Mutational analysis of a minibinder against ClpS

The target was the ATP-dependent Clp protease adapter protein ClpS from Rhizobiaceae.

Target sequence: MAEDIILKPKTITKPKLERPKLYKVILVNDDYTPREFVIMVLKAVFRMSEETGYRVMLTAHRLGTSVVVVCARDIAETKSKEAMDLAKEAGFPLMFTTEPEE

Starting binder sequence: SDDAGEGLRILVAVIRAYLDSGRSKRRLLRAILRESRRFQDDALILLRLRAAAARRRLARKGPDSEEARRARREIRYAEEIMRAVRRAQRRRR

The predicted pose of the binder on its target:
């Protein structure tokens, strides 16, 4: 096998320094999910402190939505699904969405 | 993707089973709660919320309905565990 004939155009290259596209996870307010349960999910799934979870929950209550975290797409989608699955098991319609940052 | 979310999911499931069948799950629930103050704090919230929902159902249903009997059992079961947790937390302070 003549390696110079089938030399791959690939060479050892430097890794790209471009950052992956980021996504926002957004808590959507609803009138049915108890505040304390919202905070509980924010702490358990998104690793917030009690104080931060309370502030995020209040922002969603006041403004309709609140940004929870900005992260890679697969993480944002996985965490959103985990949070919504937990709420479903507990009997609540708690909703998170994901959207691109910019 | 950490253990805190899985822990809460398990706790929610065990509380649900306890409120549905009582005695058969009480020991399991109490054993889980002895392992972690976080589980105790979360359980107090979850049980209070379930008892409040049960009270709303009781107020809407006739006092002798099967739904009213289930609601009263749920309230009783929830309050039993909440009292035990609160006693345990007071002893450790």
């Amino acid at each position: 096998m003549a390696e110079d004939i089938i030399l791959k155009p690939k060479t050892i290259t430097k890794p790209k320094l471009e950052r992956p596209k980021l996504y926002k996870v957004i808590l959507v307010n609803d009138d049915y999910t108890p505040r304390e349960f919202v905070i509980m999910v924010l702490k358990a799934v998104f690793r917030m402190s009690e104080e931060t979870g309370y502030r995020v929950m209040l922002t969603a209550h006041r403004l309709g939505t609140s940004v929870v975290v900005v992260c890679a797409r697969d993480i944002a989608e996985t965490k959103s699904k985990e949070a919504m699955d937990l709420a479903k098991e507990a009997g609540f319609p708690l909703m998170f969405t994901t959207e691109p940052e910019e | 993707s950490d253990d805190a979310g899985e822990g809460l999911r398990i706790l929610v499931a065990v509380i649900r089973a306890y409120l549905d069948s009582g005695r058969s799950k009480r020991r399991l629930l109490r054993a889980i709660l002895r392992e972690s103050r976080r589980f105790q704090d979360d359980a107090l919230i979850l049980l209070r919320l379930r008892a409040a929902a049960a009270r709303r159902r009781l107020a809407r249903k006739g006092p002798d309905s099967e739904e009213a009997r289930r609601a009263r059992r749920e309230i009783r079961y929830a309050e039993e565990i909440m009292r035990a947790v609160r006693r345990a937390q007071r002893r450790r302070r």

All structures were computed, so every effect on binding described here is a prediction rather than a measurement.

Round 1 introduced A4→D + A31→I into the binder. A4, in helix 1, grazed target A44, while A31, in helix 2, had no stable contact. The pair was predicted to improve binding and became the current lead. D4 still grazed target A44, I31 remained free of the target, and binder L49 gained contact with target E36. These small changes did not clearly explain the gain.

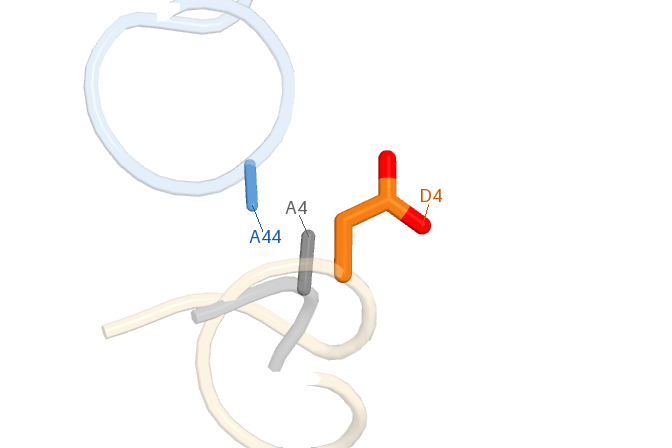
A4→D beside target A44, with the old side chain gray, the new one orange and target residues blue. Throughout, dashed lines are the polar contacts of just the one model drawn; the description keeps to bonds found in a majority of the models.

Round 2 tested G7→A + R9→L + R34→G + Y-for-D replacement D42→Y. R9, in helix 1, lay against target L86 and D42, in helix 3, against target M40; the others had no lasting contacts. The variant was expected to be a stronger binder and was carried forward. L9 touched target L86 and E89, and Y42 retained M40. Binder E6 gained a backbone hydrogen bond to target E82, and binder A13 reached target E89. Binder R38 no longer sat near the like-charged target K43, and L49 lost target E36. Replacing charges beside hydrophobic target residues plausibly helped, although no mutation was isolated.

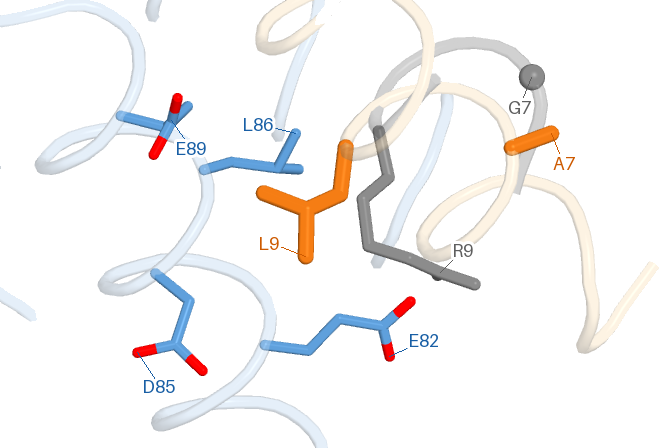
R9→L and G7→A with target E82, D85, L86 and E89.

In round 3, A52→R changed a helix 3 residue lacking a steady target contact. Predicted binding was essentially unchanged, and the current lead was retained. R52 only brushed target E36, forming no salt bridge.

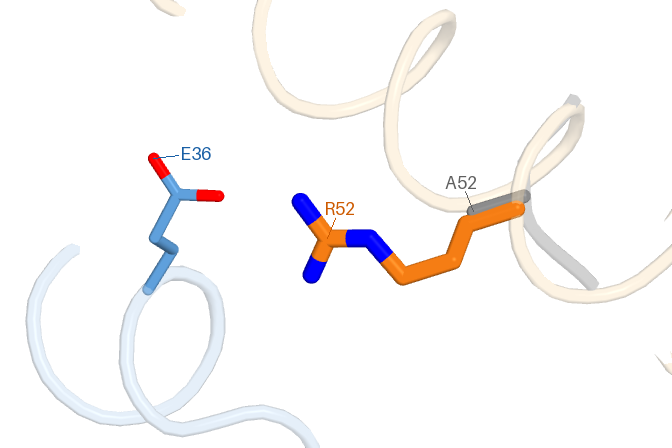
A52→R with target E36.

Round 4 made R48→N in helix 3, where the arginine formed a salt bridge with target E36. The mutation was computed to be roughly neutral and was not kept. N48 scarcely reached E36, suggesting that the bridge contributed little, as is common when water competes for charged groups.

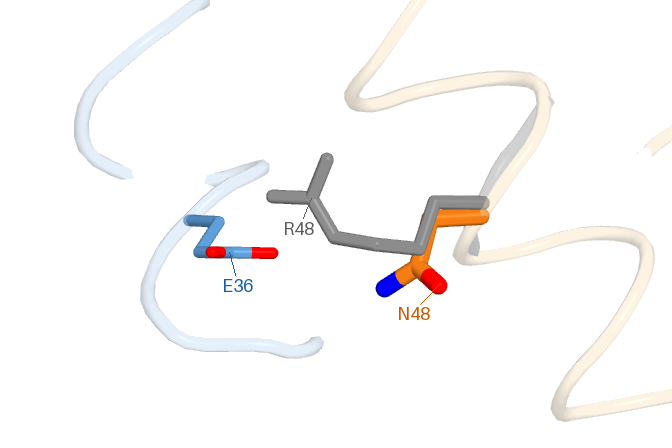
R48→N with target E36.

Round 5 examined L49→E, at a helix 3 leucine resting on target P34. This was predicted to impair binding severely, and no reliable complex emerged. A carboxylate probably suited neither the nonpolar proline ring nor the nearby negative charge of target E36.

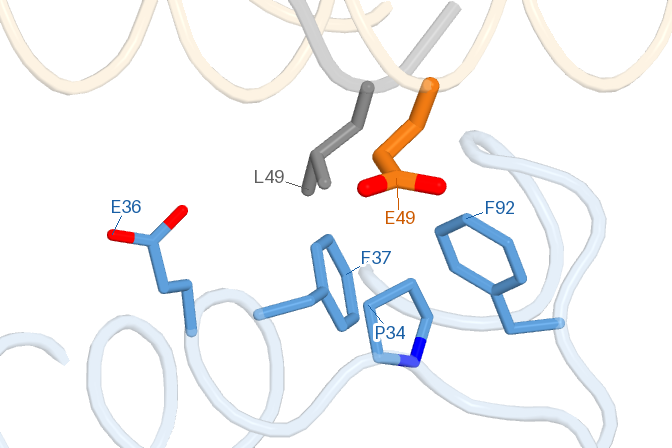
L49→E with target P34, E36, F37 and F92.

Round 6 combined S1→K + L49→M. S1, in the N-terminal loop, had no stable partner, whereas L49 contacted target P34. The combination was computed to be highly unfavorable. K1 found no partner, M49 touched target P34, F37 and F92, and binder E6 lost its hydrogen bond to target E82. Broader hydrophobic contact thus did not ensure a better design, and the responsible mutation remained unclear.

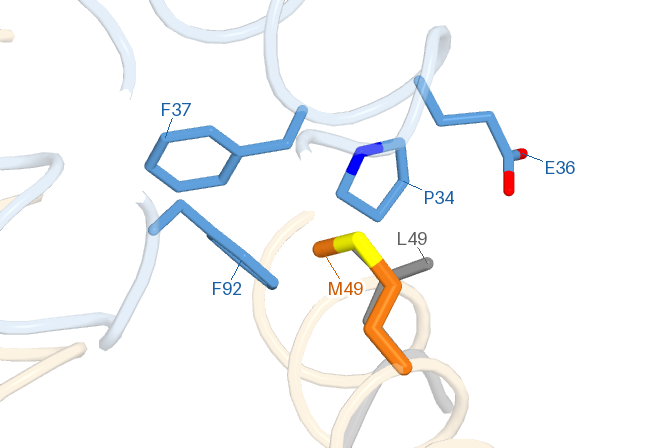
L49→M with target P34, E36, F37 and F92.

Round 7 paired L8→R + Y42→F. L8, in helix 1, sat against target M40 and L86, and Y42 also met M40. A much weaker binder was expected, and the variant could not be placed with confidence. A charge on this hydrophobic surface was the likelier cause, though loss of the tyrosine hydroxyl was not tested separately.

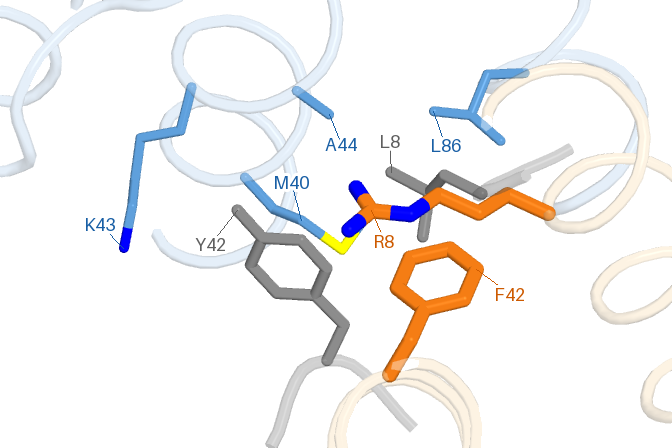
L8→R and Y42→F with target M40, K43, A44 and L86.

Round 8 introduced D2→Q + E6→P + L8→F + R48→Y. D2 and R48 formed salt bridges with target R47 and E36, respectively, E6 bonded to target E82, and L8 contacted target M40 and L86. The set was predicted to impair binding greatly. The binder adopted a different orientation, with Y48 against target F37, M40 and F92 and the other three residues disengaged. Proline and the bulkier phenylalanine may have unseated helix 1.

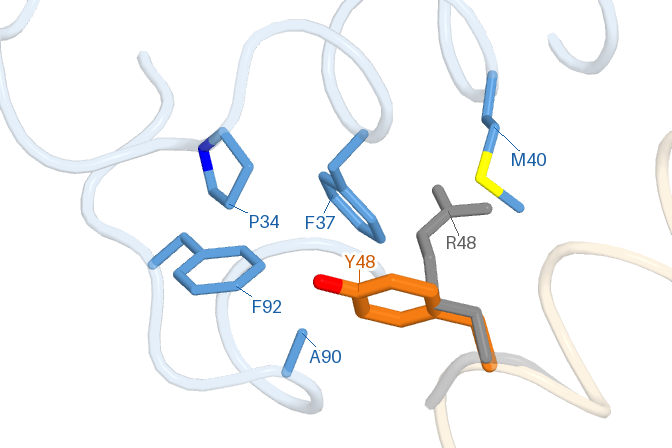
R48→Y, with the designs superimposed, near target F37, M40 and F92.

Round 9 comprised L9→F + R16→L + R48→A + R50→I. L9 touched target L86 and E89, R16 and R48 paired with target E89 and E36, respectively, and R50 had no steady contact. Together, the mutations were computed to be strongly unfavorable. The binder shifted, placing F9 on target A44, V45 and L86, L16 on target L86, E89 and A90, and I50 on target A90, with A48 unengaged. Binder D4, E6 and L8 lost target A44, E82 and L86, respectively. The added hydrophobic groups may have encouraged a poorer alignment.

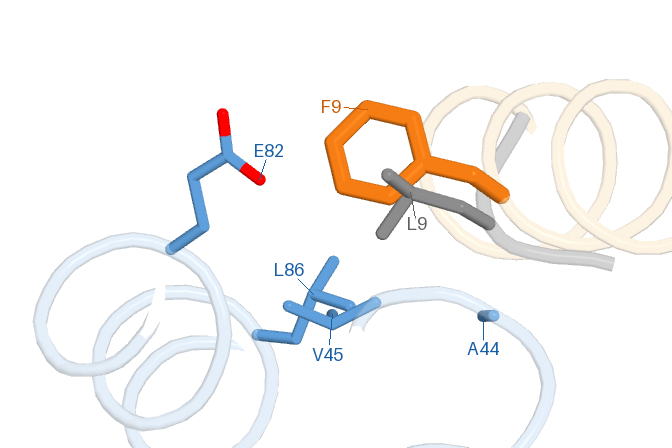
L9→F, with the designs superimposed, near target A44, V45, E82 and L86.

Round 10 made R38→E at a helix 3 position with no persistent target contact. It was predicted to improve binding, and the variant became the current lead. E38 lightly touched target K43. Although no salt bridge appeared, a negative charge probably suited the surroundings of this lysine better than a positive one.

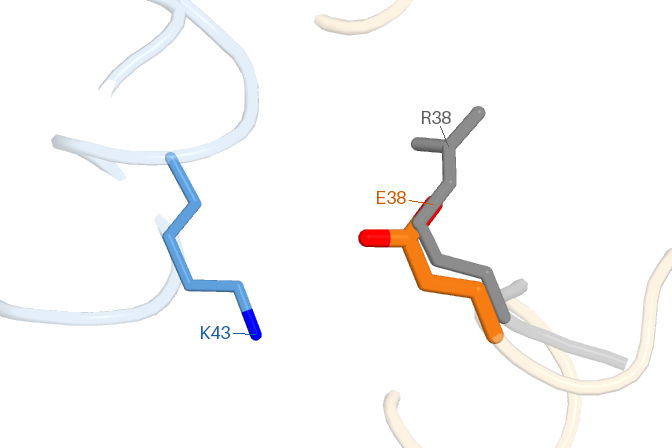
R38→E with target K43.

Round 11 repeated A52→R on the current lead, where A52 still lacked a partner. Binding was expected to stay about the same, and alanine was retained. R52 skimmed target P34 and E36, apparently too lightly to matter.

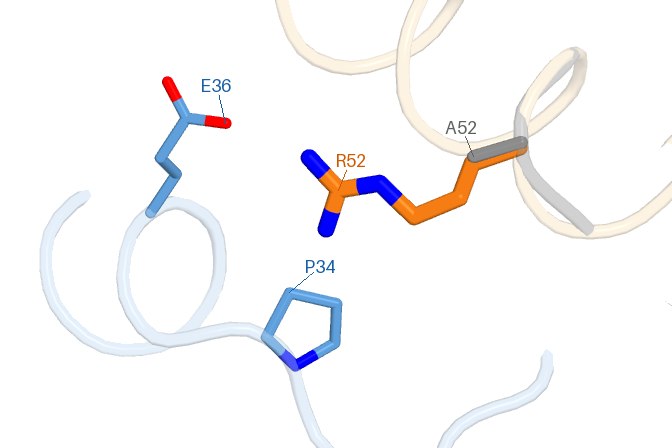
A52→R with target P34 and E36.

In round 12, L8→E replaced the leucine nestled among target M40, A44 and L86. The variant was expected to be a far weaker binder and gave no dependable bound model. Burying a carboxylate here would likely strip it of water without providing a compensating partner.

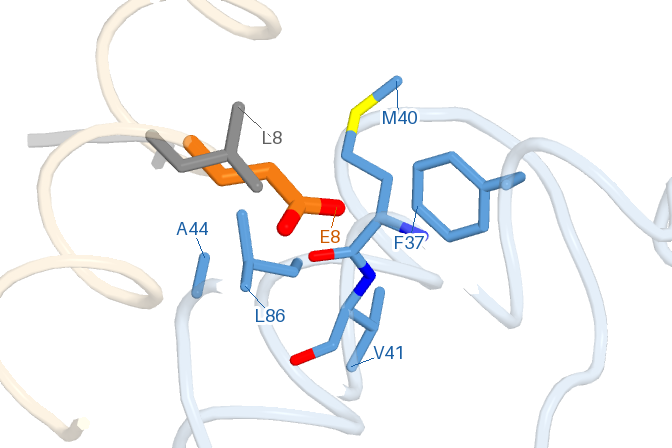
L8→E overlaid on the preceding complex, near target M40, A44 and L86.

Round 13 tested S1→D, where serine made glancing contact with target R47. No appreciable change in binding was predicted, and the mutation was not adopted. D1 formed both a backbone hydrogen bond and a salt bridge with R47, but the cost of ordering a flexible terminus may have offset them.

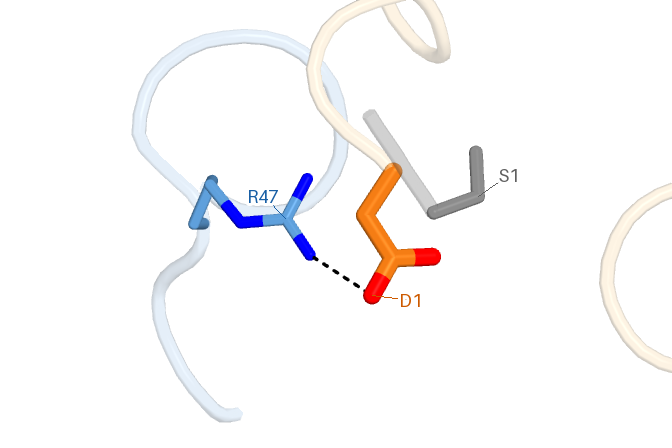
S1→D with target R47.

Round 14 combined D2→E + D3→E + L8→E + R16→Y. Neither loop aspartate had a stable contact in the current lead; L8 met target M40, A44 and L86, and R16 paired with target E89. The set was computed to be very unfavorable, with no well-defined complex. L8→E, already damaging alone, could have accounted for this.

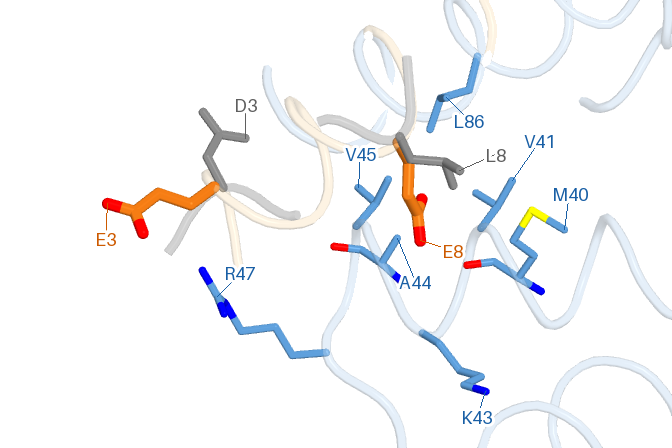
L8→E and D3→E overlaid on the preceding complex, near target M40, A44, R47 and L86.

Round 15 introduced E6→D + L9→A + Y42→L + R48→E. E6 bonded to target E82, L9 covered target L86 and E89, Y42 lay along target M40 and K43, and R48 paired with target E36. These mutations were predicted to impair binding sharply, leaving the binder's placement uncertain. Smaller side chains at 9 and 42 probably reduced packing, while E48 may have repelled target E36.

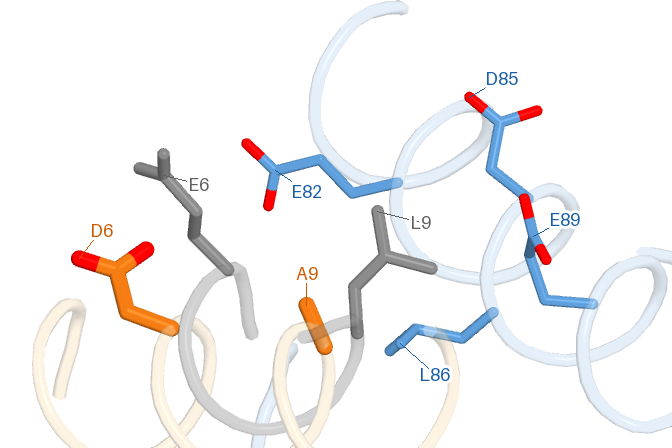
L9→A and E6→D with target E82, D85, L86 and E89.

Round 16 examined I45→D + S65→A. I45, in helix 3, rested on target E36 and M40, whereas loop residue S65 had no lasting contact. A much weaker binder was expected, and no reliable interface was obtained. The likelier cause was aspartate, which removed nonpolar surface and brought a like charge toward target E36.

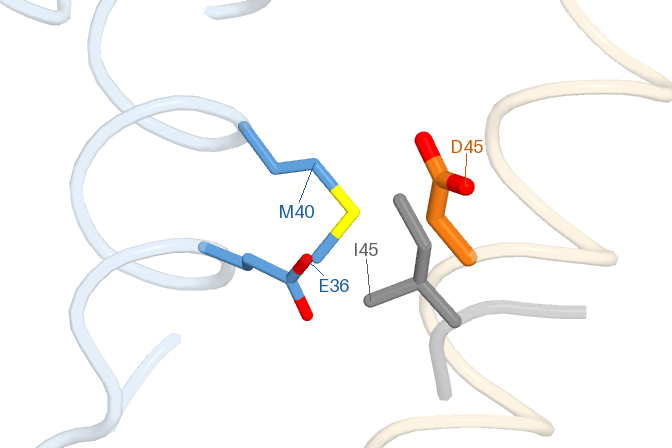
I45→D with target E36 and M40.

Round 17 tested V12→M + A13→Y + Y42→D + L49→W. In helix 1, V12 touched target E89 and A90, and A13 also met E89. Y42 contacted target M40 and K43, and L49 target P34 and F92. The combination was computed to be markedly unfavorable and yielded no trustworthy arrangement. Three enlarged side chains may have crowded the interface while position 42 lost its aromatic ring.

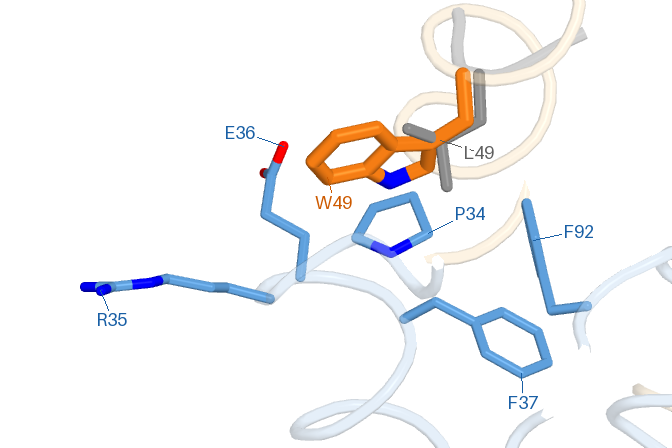
L49→W overlaid on the preceding complex, near target P34, F37 and F92.

Round 18 comprised S1→Y + D2→Q + D3→Y + R16→N. S1 grazed target R47, the aspartates had no steady partners, and R16 formed a salt bridge with target E89. The changes were predicted to impair binding heavily, and no convincing complex resulted. Losing that bridge or the negative charge near target R47 could have contributed; the effects were not separable.

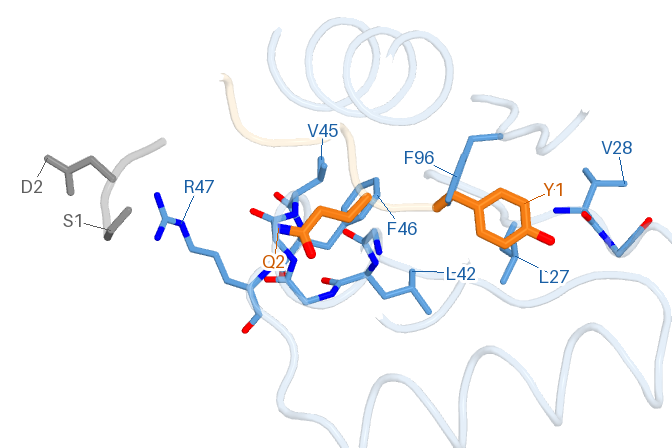
S1→Y and D2→Q overlaid on the preceding complex, near target K43, A44 and R47.

Round 19 made L8→G, at the leucine contacting target M40, A44 and L86. The variant was expected to be a far weaker binder and could not be positioned reliably. Because glycine added no charge, the result suggested a need for the leucine side chain itself, for packing and perhaps helix stability.

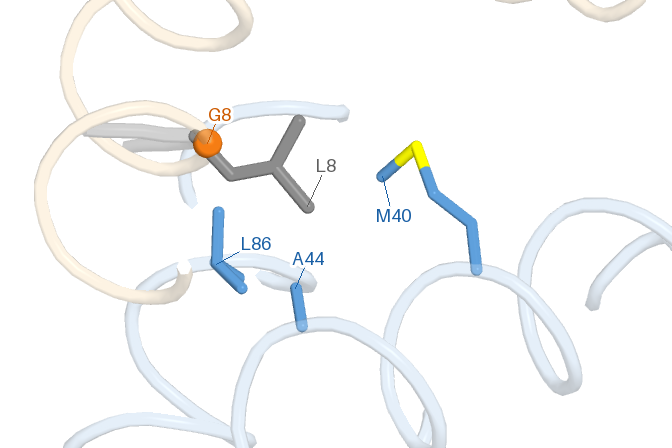
L8→G with target M40, A44 and L86.

The best design was that of round 10, carrying A4→D + G7→A + R9→L + A31→I + R34→G + R38→E + D42→Y. It was expected to be a much stronger binder than the starting design, and its interface was modeled with confidence.

Final sequence: SDDDGEALLILVAVIRAYLDSGRSKRRLLRIILGESREFQDYALILLRLRAAAARRRLARKGPDSEEARRARREIRYAEEIMRAVRRAQRRRR

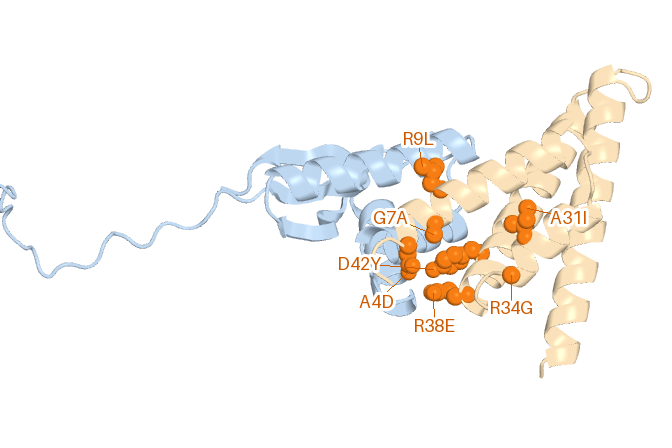
The final complex, with the target pale blue, the binder pale orange and side chains differing from the start as orange spheres.

Overall, the predictions favored hydrophobic faces on binder helices 1 and 3. The clearest requirements were L8, against target M40, A44 and L86, and L49, against target P34 and F92. Evidence for L9, V12, Y42 and I45 came only from combined mutations. Binder L46, on target F37 and M40, and G5, whose backbone bonded to that of target A44, were never varied. Around this core, the predictions favored glutamate at 38 near target K43 and possibly arginine at 16 opposite target E89, whereas salt bridges from positions 1 and 48 mattered little. They argued against charge at 8, 49 and probably 45, removal of the side chain at 8, and resizing several packing residues at once.